# Redesigning a minibinder for TtuA

The target was the HTH-type transcriptional regulator TtuA.

Target sequence: MEDLPLHDLDAFAAIARERSFRAAARKRGVSASSLSDSVRRLEERVGVRLLNRTTRSVTPTEAGERLLERLAPALGEVAQALQQLDSFRDSPSGTLRLNVPVIALRLFLPDLAIRFLKRYPQISLEMVGEDTFVDVLAAGYDAGIRYGERLERDMIAVPIGPRRQRYVTAAAPDYLVRRGVPKHPRDLLEHDCIRHRFLSGATLPWEFERGQETLMITPKGPFIANAIDMEISAAIAGLGVIRTFEEVLSPAIEMGALVPILGAWVTEFSGPFLYYAGRKHLPPALRAFVDFVKDERGRSG

Starting minibinder sequence: EELDDEELEEVLSYLQRIKEAREYFGEYFSFFSGILRNILEQLENVEDEEDFRRFSEYLRKDYEFERDDGLLVIRRR

The predicted pose of the binder on its target:
């Protein structure tokens, strides 16, 4: 094997990830011209263009994307090899990147992350919220969190967070006085519902279940947001009915700012899992996190 | 009330949109009720027109549907 141009390959991957020479250069502590030279050398060596460049953006070419599919995981393995040296130290260190559902950042993850980082102060933790399923390894994450128990071969799943989840439907007292209390999910067709649009562009129907019956309501209303905090504020202000995770609404319900409705109609589902690739030697930061999650699950029940 | 072919296609289109929209939460089977989960599991096995005919018969046999603007109700027979 001839010399591998690892420096130039890493530069290419960084620029593709940031979609900007300047952003990539800033993160790496080098000049943008240095990164440009690295990519130019790489393109000359391989004989094809790897990046498209416009005045507005930087994106991989078809050849560039093909290279990244193999290069990004390979660079991850190199980084993990270096991180294995942490086993010869008193405290694990390194970067741990997790891909998580956006809603989980509003649920159990903040408290868990804070406790984890207080116990492992040498670890840098990055949590990235995503609305769509992502192949976590191909995207450069160490692990992912998702609601689902079906595993691909060679993936490990560990329970994380509460094991049972519920949606609850609620509205402000002032709203209910003004518009009436829905007594059946069908009544929501005549109500203002606060809707969530995921970053994918999708909105979800509201599913209600009782006995041998399932209803799906397409909610209607004047307010749609992609941020749960705005939706909660709108509901508290009396703009309409909200339906989301019980844990998210519990503070407002306990204070009387929101009143739960339609309680006979249950939507309950299983808690999420932390999933990662099965390996003989886990990166130390990931091992520390997995062990921490297992300890917290046993304590929290 | 039994679905005709056009109504069945509308129900199927609606179910497919729900499935795609909830893809974000990983395996969709964990997020659906038992009724909806069973139906979507059978839909996953539909690959050709003969499979579609068997699936359609399954739906008509085992479930009752009520549809209106913005509403879909599924009841197990």
């Amino acid at each position: 094997m001839e010399d591998l141009p690892l420096h130039d390959l890493d530069a290419f991957a960084a620029i593709a990830r940031e979609r900007s020479f300047r952003a990539a250069a800033r993160k790496r502590g080098v000049s943008a011209s240095s990164l440009s030279d690295s990519v130019r050398r790489l393109e000359e060596r391989v004989g094809v263009r790897l990046l498209n460049r416009t005045t507005r953006s930087v994106t991989p070419t078809e050849a560039g994307e093909r290279l990244l599919e193999r290069l990004a995981p390979a660079l991850g393995e190199v980084a993990q090899a270096l991180q294995q040296l942490d086993s010869f130290r008193d405290s694990p260190s390194g970067t741990l990147r997790l891909n998580v559902p956006v809603i989980a950042l509003r649920l159990f993850l903040p408290d868990l992350a804070i406790r984890f980082l207080k116990r492992y102060p040498q670890i840098s933790l990055e949590m990235v919220g995503e609305d769509t399923f992502v192949d976590v390894l191909a995207a450069g994450y160490d692990a992912g969190i998702r609601y689902g128990e079906r595993l691909e071969r060679d993936m490990i799943a560990v329970p994380i967070g509460p094991r049972r989840q519920r949606y609850v439907t609620a509205a402000a007292p002032d709203y209910l006085v003004r518009r009436g209390v829905p007594k059946h999910p069908r009544d929501l067709l005549e109500h203002d519902c606060i809707r969530h649009r995921f970053l994918s562009g999708a909105t979800l129907p509201w599913e209600f279940e009782r006995g041998q019956e399932t209803l799906m309501i397409t909610p209607k209303g004047p307010f749609i947001a992609n941020a749960i905090d705005m939706e909660i504020s709108a509901a508290i202000a009396g703009l309409g009915v909200i339906r989301t995770f019980e844990e998210v609404l519990s503070p407002a319900i306990e204070m009387g700012a929101l009143v739960p409705i339609l309680g006979a109609w249950v939507t309950e589902f299983s808690g999420p899992f932390l999933y990662y690739a099965g390996r003989k030697h886990l990166p130390p930061a990931l091992r520390a996190f997995v062990d921490f999650v297992k300890d917290e699950r046993g304590r929290s029940g | 009330e039994e679905l005709d072919d056009e109504e069945l296609e509308e129900v199927l289109s609606y179910l497919q949109r729900i499935k795609e929209a909830r893809e974000y939460f990983g395996e969709y089977f964990s997020f659906f009720s038992g009724i909806l989960r069973n139906i979507l599991e059978q839909l996953e096995n539909v690959e050709d027109e003969e499979d579609f005919r068997r699936f359609s018969e399954y739906l008509r046999k085992d479930y009752e549907f009520e549809r209106d603007d913005g509403l879909l109700v599924i009841r197990r027979r």

Every structure and every effect on binding described here was computed, not measured.

Round 1. Y24F was predicted to boost binding and became part of the parent sequence. In the binder's first helix, tyrosine had rested against target T132 and F198. Phenylalanine kept T132, exchanged F198 for S200 and formed a backbone hydrogen bond with target F133. Removing the hydroxyl may have let the helix settle into a better position.

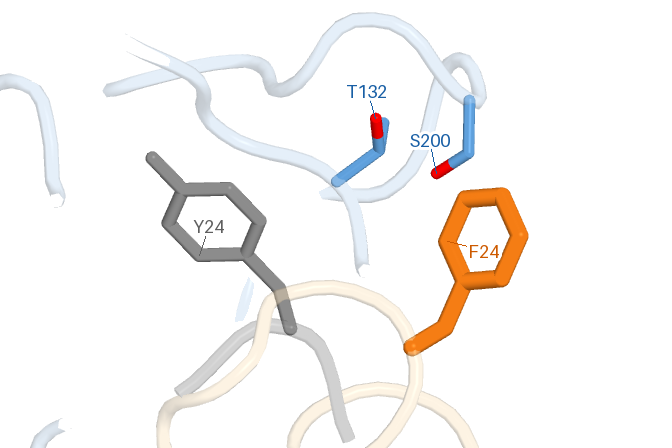
Y24F near target T132 and S200, with the old binder overlaid on the new pose, the old side chain gray, the new one orange and target residues blue. The close-ups each come from a single predicted structure, whose polar contacts are dashed; some don't hold up in repeat predictions, and the text doesn't count them.

Round 2. With L36Q/L72F, predicted binding was weaker, and the pair was dropped. In the binder's second helix, L36 had touched target E207, T214 and M216, whereas the more polar glutamine reached only M216. In the second strand, F72 preserved leucine's packing and backbone hydrogen bond with target M216. Reduced packing at position 36 is a plausible cause, though neither replacement was tested alone.

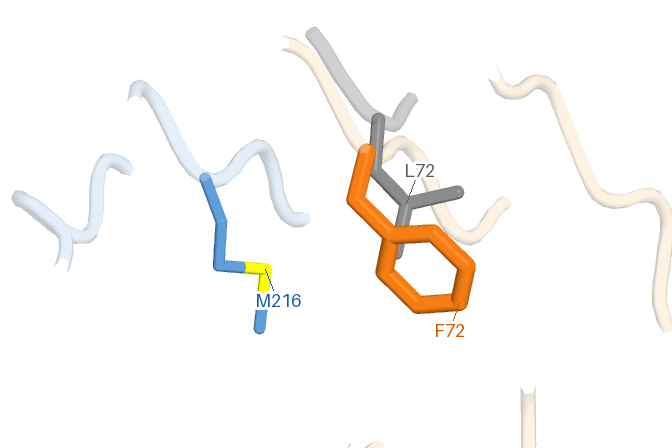
L72F beside target M216.

Round 3. Predicted affinity increased with A21I/F29P, and both were kept. Isoleucine packed against target L204, which alanine had only grazed. In the loop after the first helix, proline met target F269, where phenylalanine had found no stable partner. Either new hydrophobic contact could have contributed.

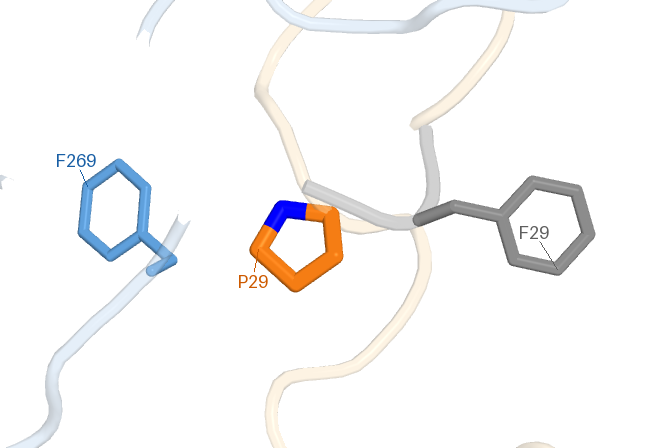
F29P beside target F269.

Round 4. R75H/R76T had a strongly negative predicted effect and was discarded. R75, on the binder's second strand, had formed a salt bridge with target E213, despite lying near the positive target R186. The shorter, mostly neutral histidine hardly reached E213. T76 retained arginine's contacts with target Q212, making the lost salt bridge the likelier explanation.

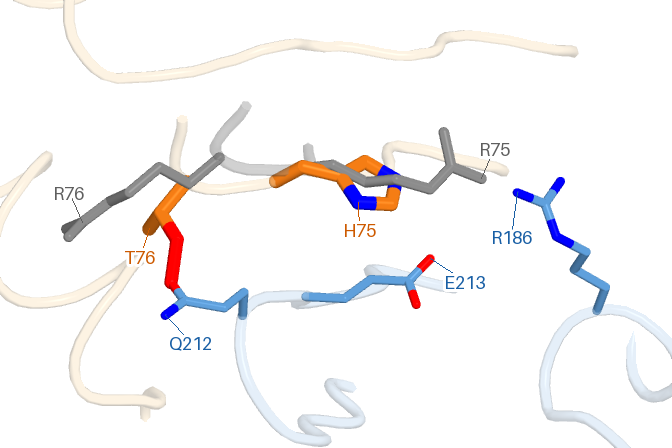
R75H/R76T with target R186, Q212 and E213.

Round 5. F31L/I74K made predicted binding far weaker, so the parent sequence stood. Binder F31 had lain against target E207 and M216, while I74 had packed and paired its backbone with target T214. The variant could not be placed reliably on the target, leaving no new contacts to interpret.

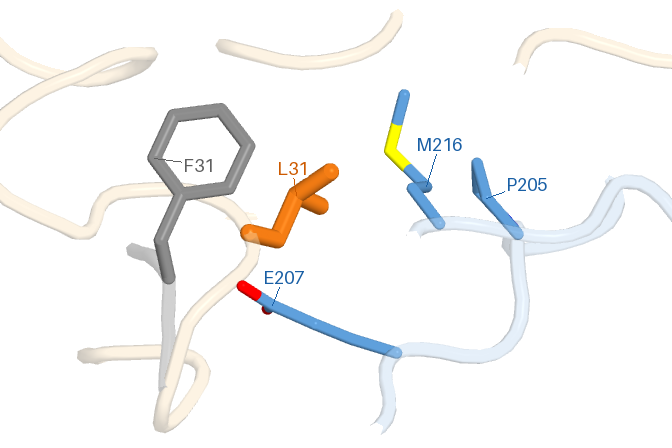
F31L with target P205, E207 and M216.

Round 6. S33F/R76Y was predicted to diminish binding sharply and was not kept. The binder's loop serine had hydrogen-bonded with target E207 and E209. Phenylalanine offered packing instead, and neighboring binder F32 lost its hold on E207. Y76 kept the backbone bond to target Q212 but no longer packed there. A bulky ring may have disturbed the loop's polar contacts.

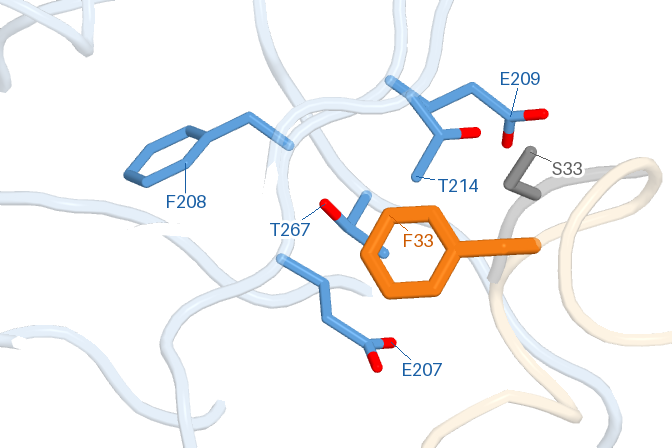
S33F among target E207, E209, T214 and T267.

Round 7. Predicted binding was stronger with I18V/F25I, and both replacements entered the parent sequence. Valine maintained the contact with target P205. I25 kept target D131 and F198, gave up T132, S200 and A202, and gained L204. Smaller branched side chains may have fitted this face of the helix better, although their separate effects are unknown.

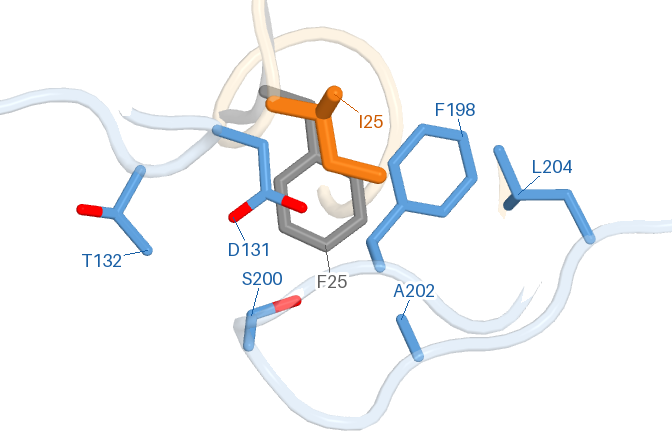
F25I among target D131, T132, F198, S200, A202 and L204.

Round 8. Predicted affinity decreased greatly with F31Y/L71T, which was set aside. Y31 added a hydrogen bond to target E207 and traded M216 for T267 and F269. T71 left target R186 for L189 and I217. Meanwhile, binder F32 lost its packing against target Y167 and its backbone bond to E207, so a rearranged loop may have cost more than the new contacts supplied.

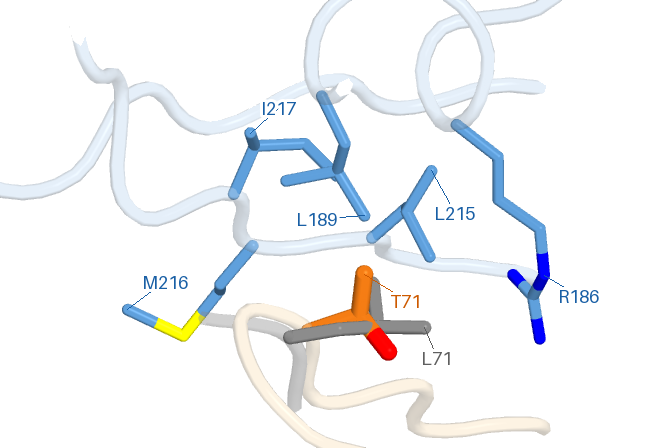
L71T with target R186, L189 and I217.

Round 9. For L15Y/L71I, the predicted effect was strongly negative, and neither was retained. Y15 reached target P205 and M216, where leucine had only brushed M216. I71 kept target R186 and added L189, L215 and I217. Losses elsewhere may have outweighed these gains: binder F24, G26 and F32 lost contacts with target T132, Y147 and Y167, respectively.

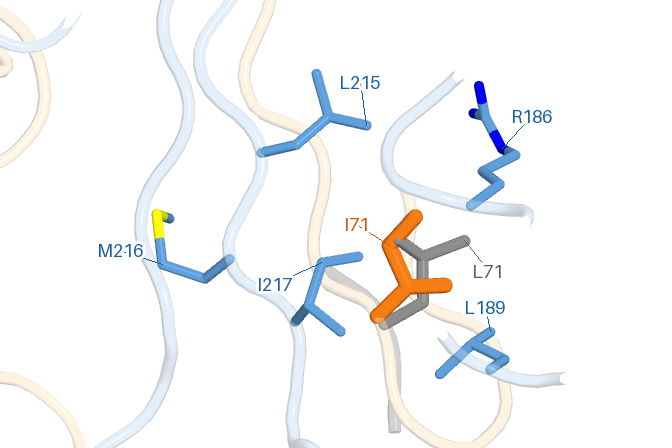
L71I with target R186, L189, L215 and I217.

Round 10. R22K/L72W gave much weaker predicted binding and was rejected. In the first helix, R22 had leaned on target L204 and formed a salt bridge with E207. Lysine sustained neither, suggesting that arginine's reach or shape mattered beyond its charge. W72 kept leucine's contacts with target M216, but its bulk could also have contributed.

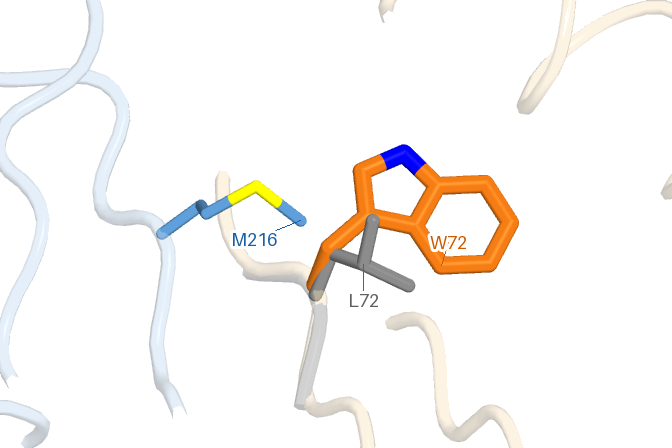
L72W beside target M216.

Round 11. E27A left predicted binding about the same, and the parent sequence kept glutamate. This loop residue had packed against target I103, while alanine only skimmed it and nearby residues. Neither that packing nor the charge appeared to add much.

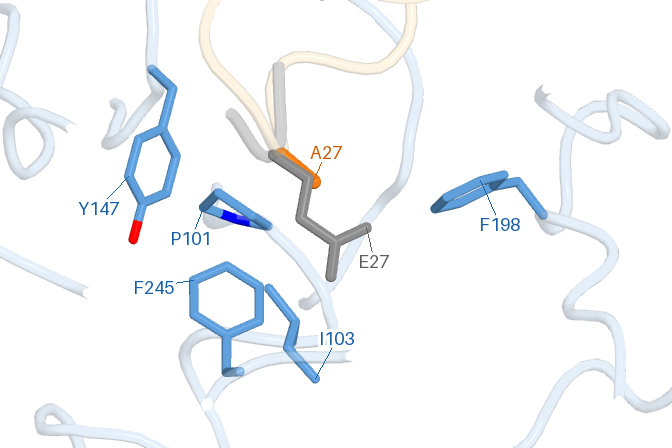
E27A near target P101, I103, Y147 and F245.

Round 12. Y14E/R75F was predicted to diminish binding and went no further. Binder Y14 had made only glancing contacts, and glutamate made no lasting ones. F75 lay against target Q212 and E213 but could not replace the salt bridge. As with histidine in round 4, the result was consistent with a preference for positive charge here.

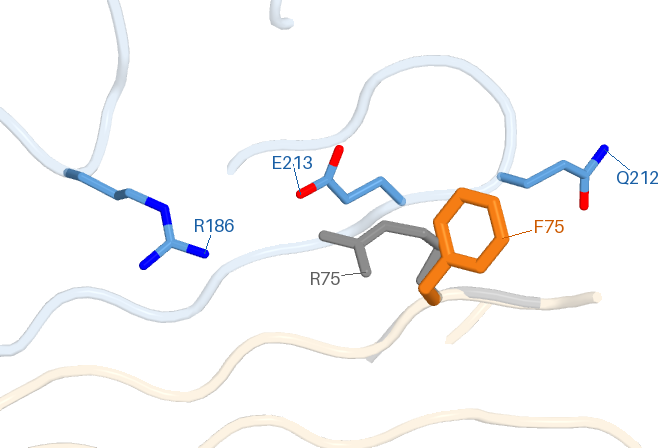
R75F with target R186, Q212 and E213.

Round 13. With L15T/L72M, predicted affinity decreased steeply, leaving the parent sequence unchanged. T15 lost leucine's faint contact with target M216, while M72 preserved the packing and backbone bond there. The binder shifted, separating its V18 from target P205 and its I21 and R22 from target L204. The local contacts did not explain that movement.

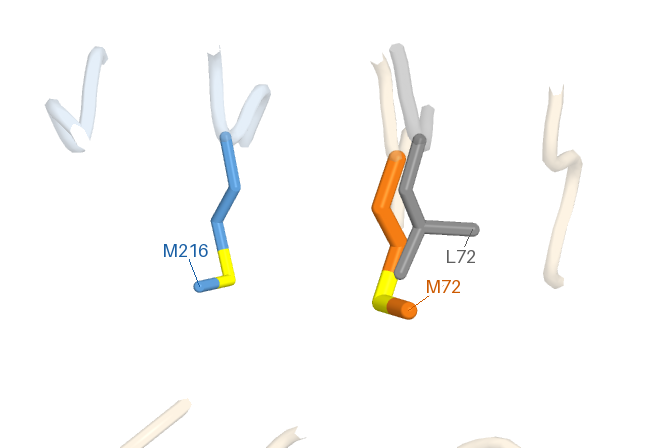
L72M beside target M216.

Round 14. The predicted effect of S30P was roughly neutral, and it was not adopted. Serine had scarcely reached target E149, and proline had no consistent partner, suggesting that this loop position contributed little directly.

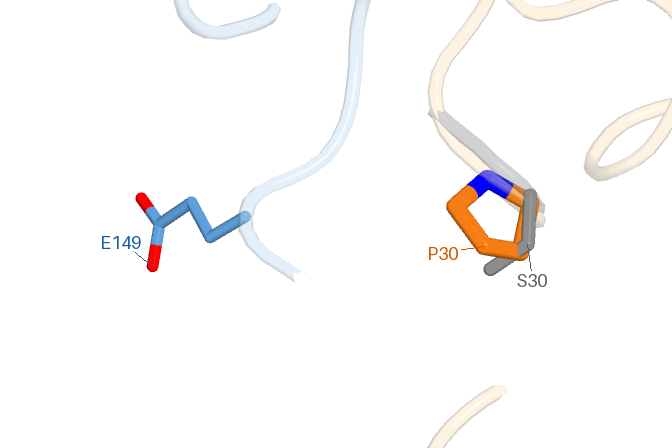
S30P near target E149.

The best design emerged from round 7 and carried I18V/A21I/Y24F/F25I/F29P. Its predicted binding was far stronger than the starting design's, and its interface was modelled with confidence.

Final sequence: EELDDEELEEVLSYLQRVKEIREFIGEYPSFFSGILRNILEQLENVEDEEDFRRFSEYLRKDYEFERDDGLLVIRRR

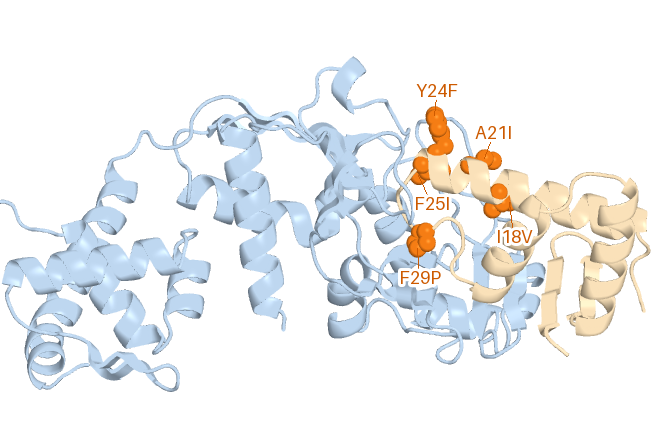
The final complex, with the target pale blue, the binder pale orange and side chains that differ from the start shown as orange spheres.

The predictions favored a hydrophobic face on the binder's first helix: V18 against target P205, I21 and I25 against L204, and phenylalanine rather than tyrosine at position 24 beside target T132. Binder R22 added a salt bridge to target E207. In the following loop, the favored design placed aromatic Y28 and F32 against target Y167 and F269, P29 against F269, and F31 against E207 and M216. Small, polar S33 hydrogen-bonded through its backbone to target E207.

The binder's second strand and the residue before it supplied backbone pairing, with G70, L72, I74 and R76 meeting target T218, M216, T214 and Q212. Complementary charges lay alongside, with binder E66 facing target R186 and binder R75 facing target E213.

The predictions argued against replacing the binder's R22, F31 or R75, putting a large ring at position 33, or exchanging the leucines at 71 and 72, although each caution rests on paired replacements. They favored added packing that left the loop's hydrogen bonds and the existing salt bridges intact.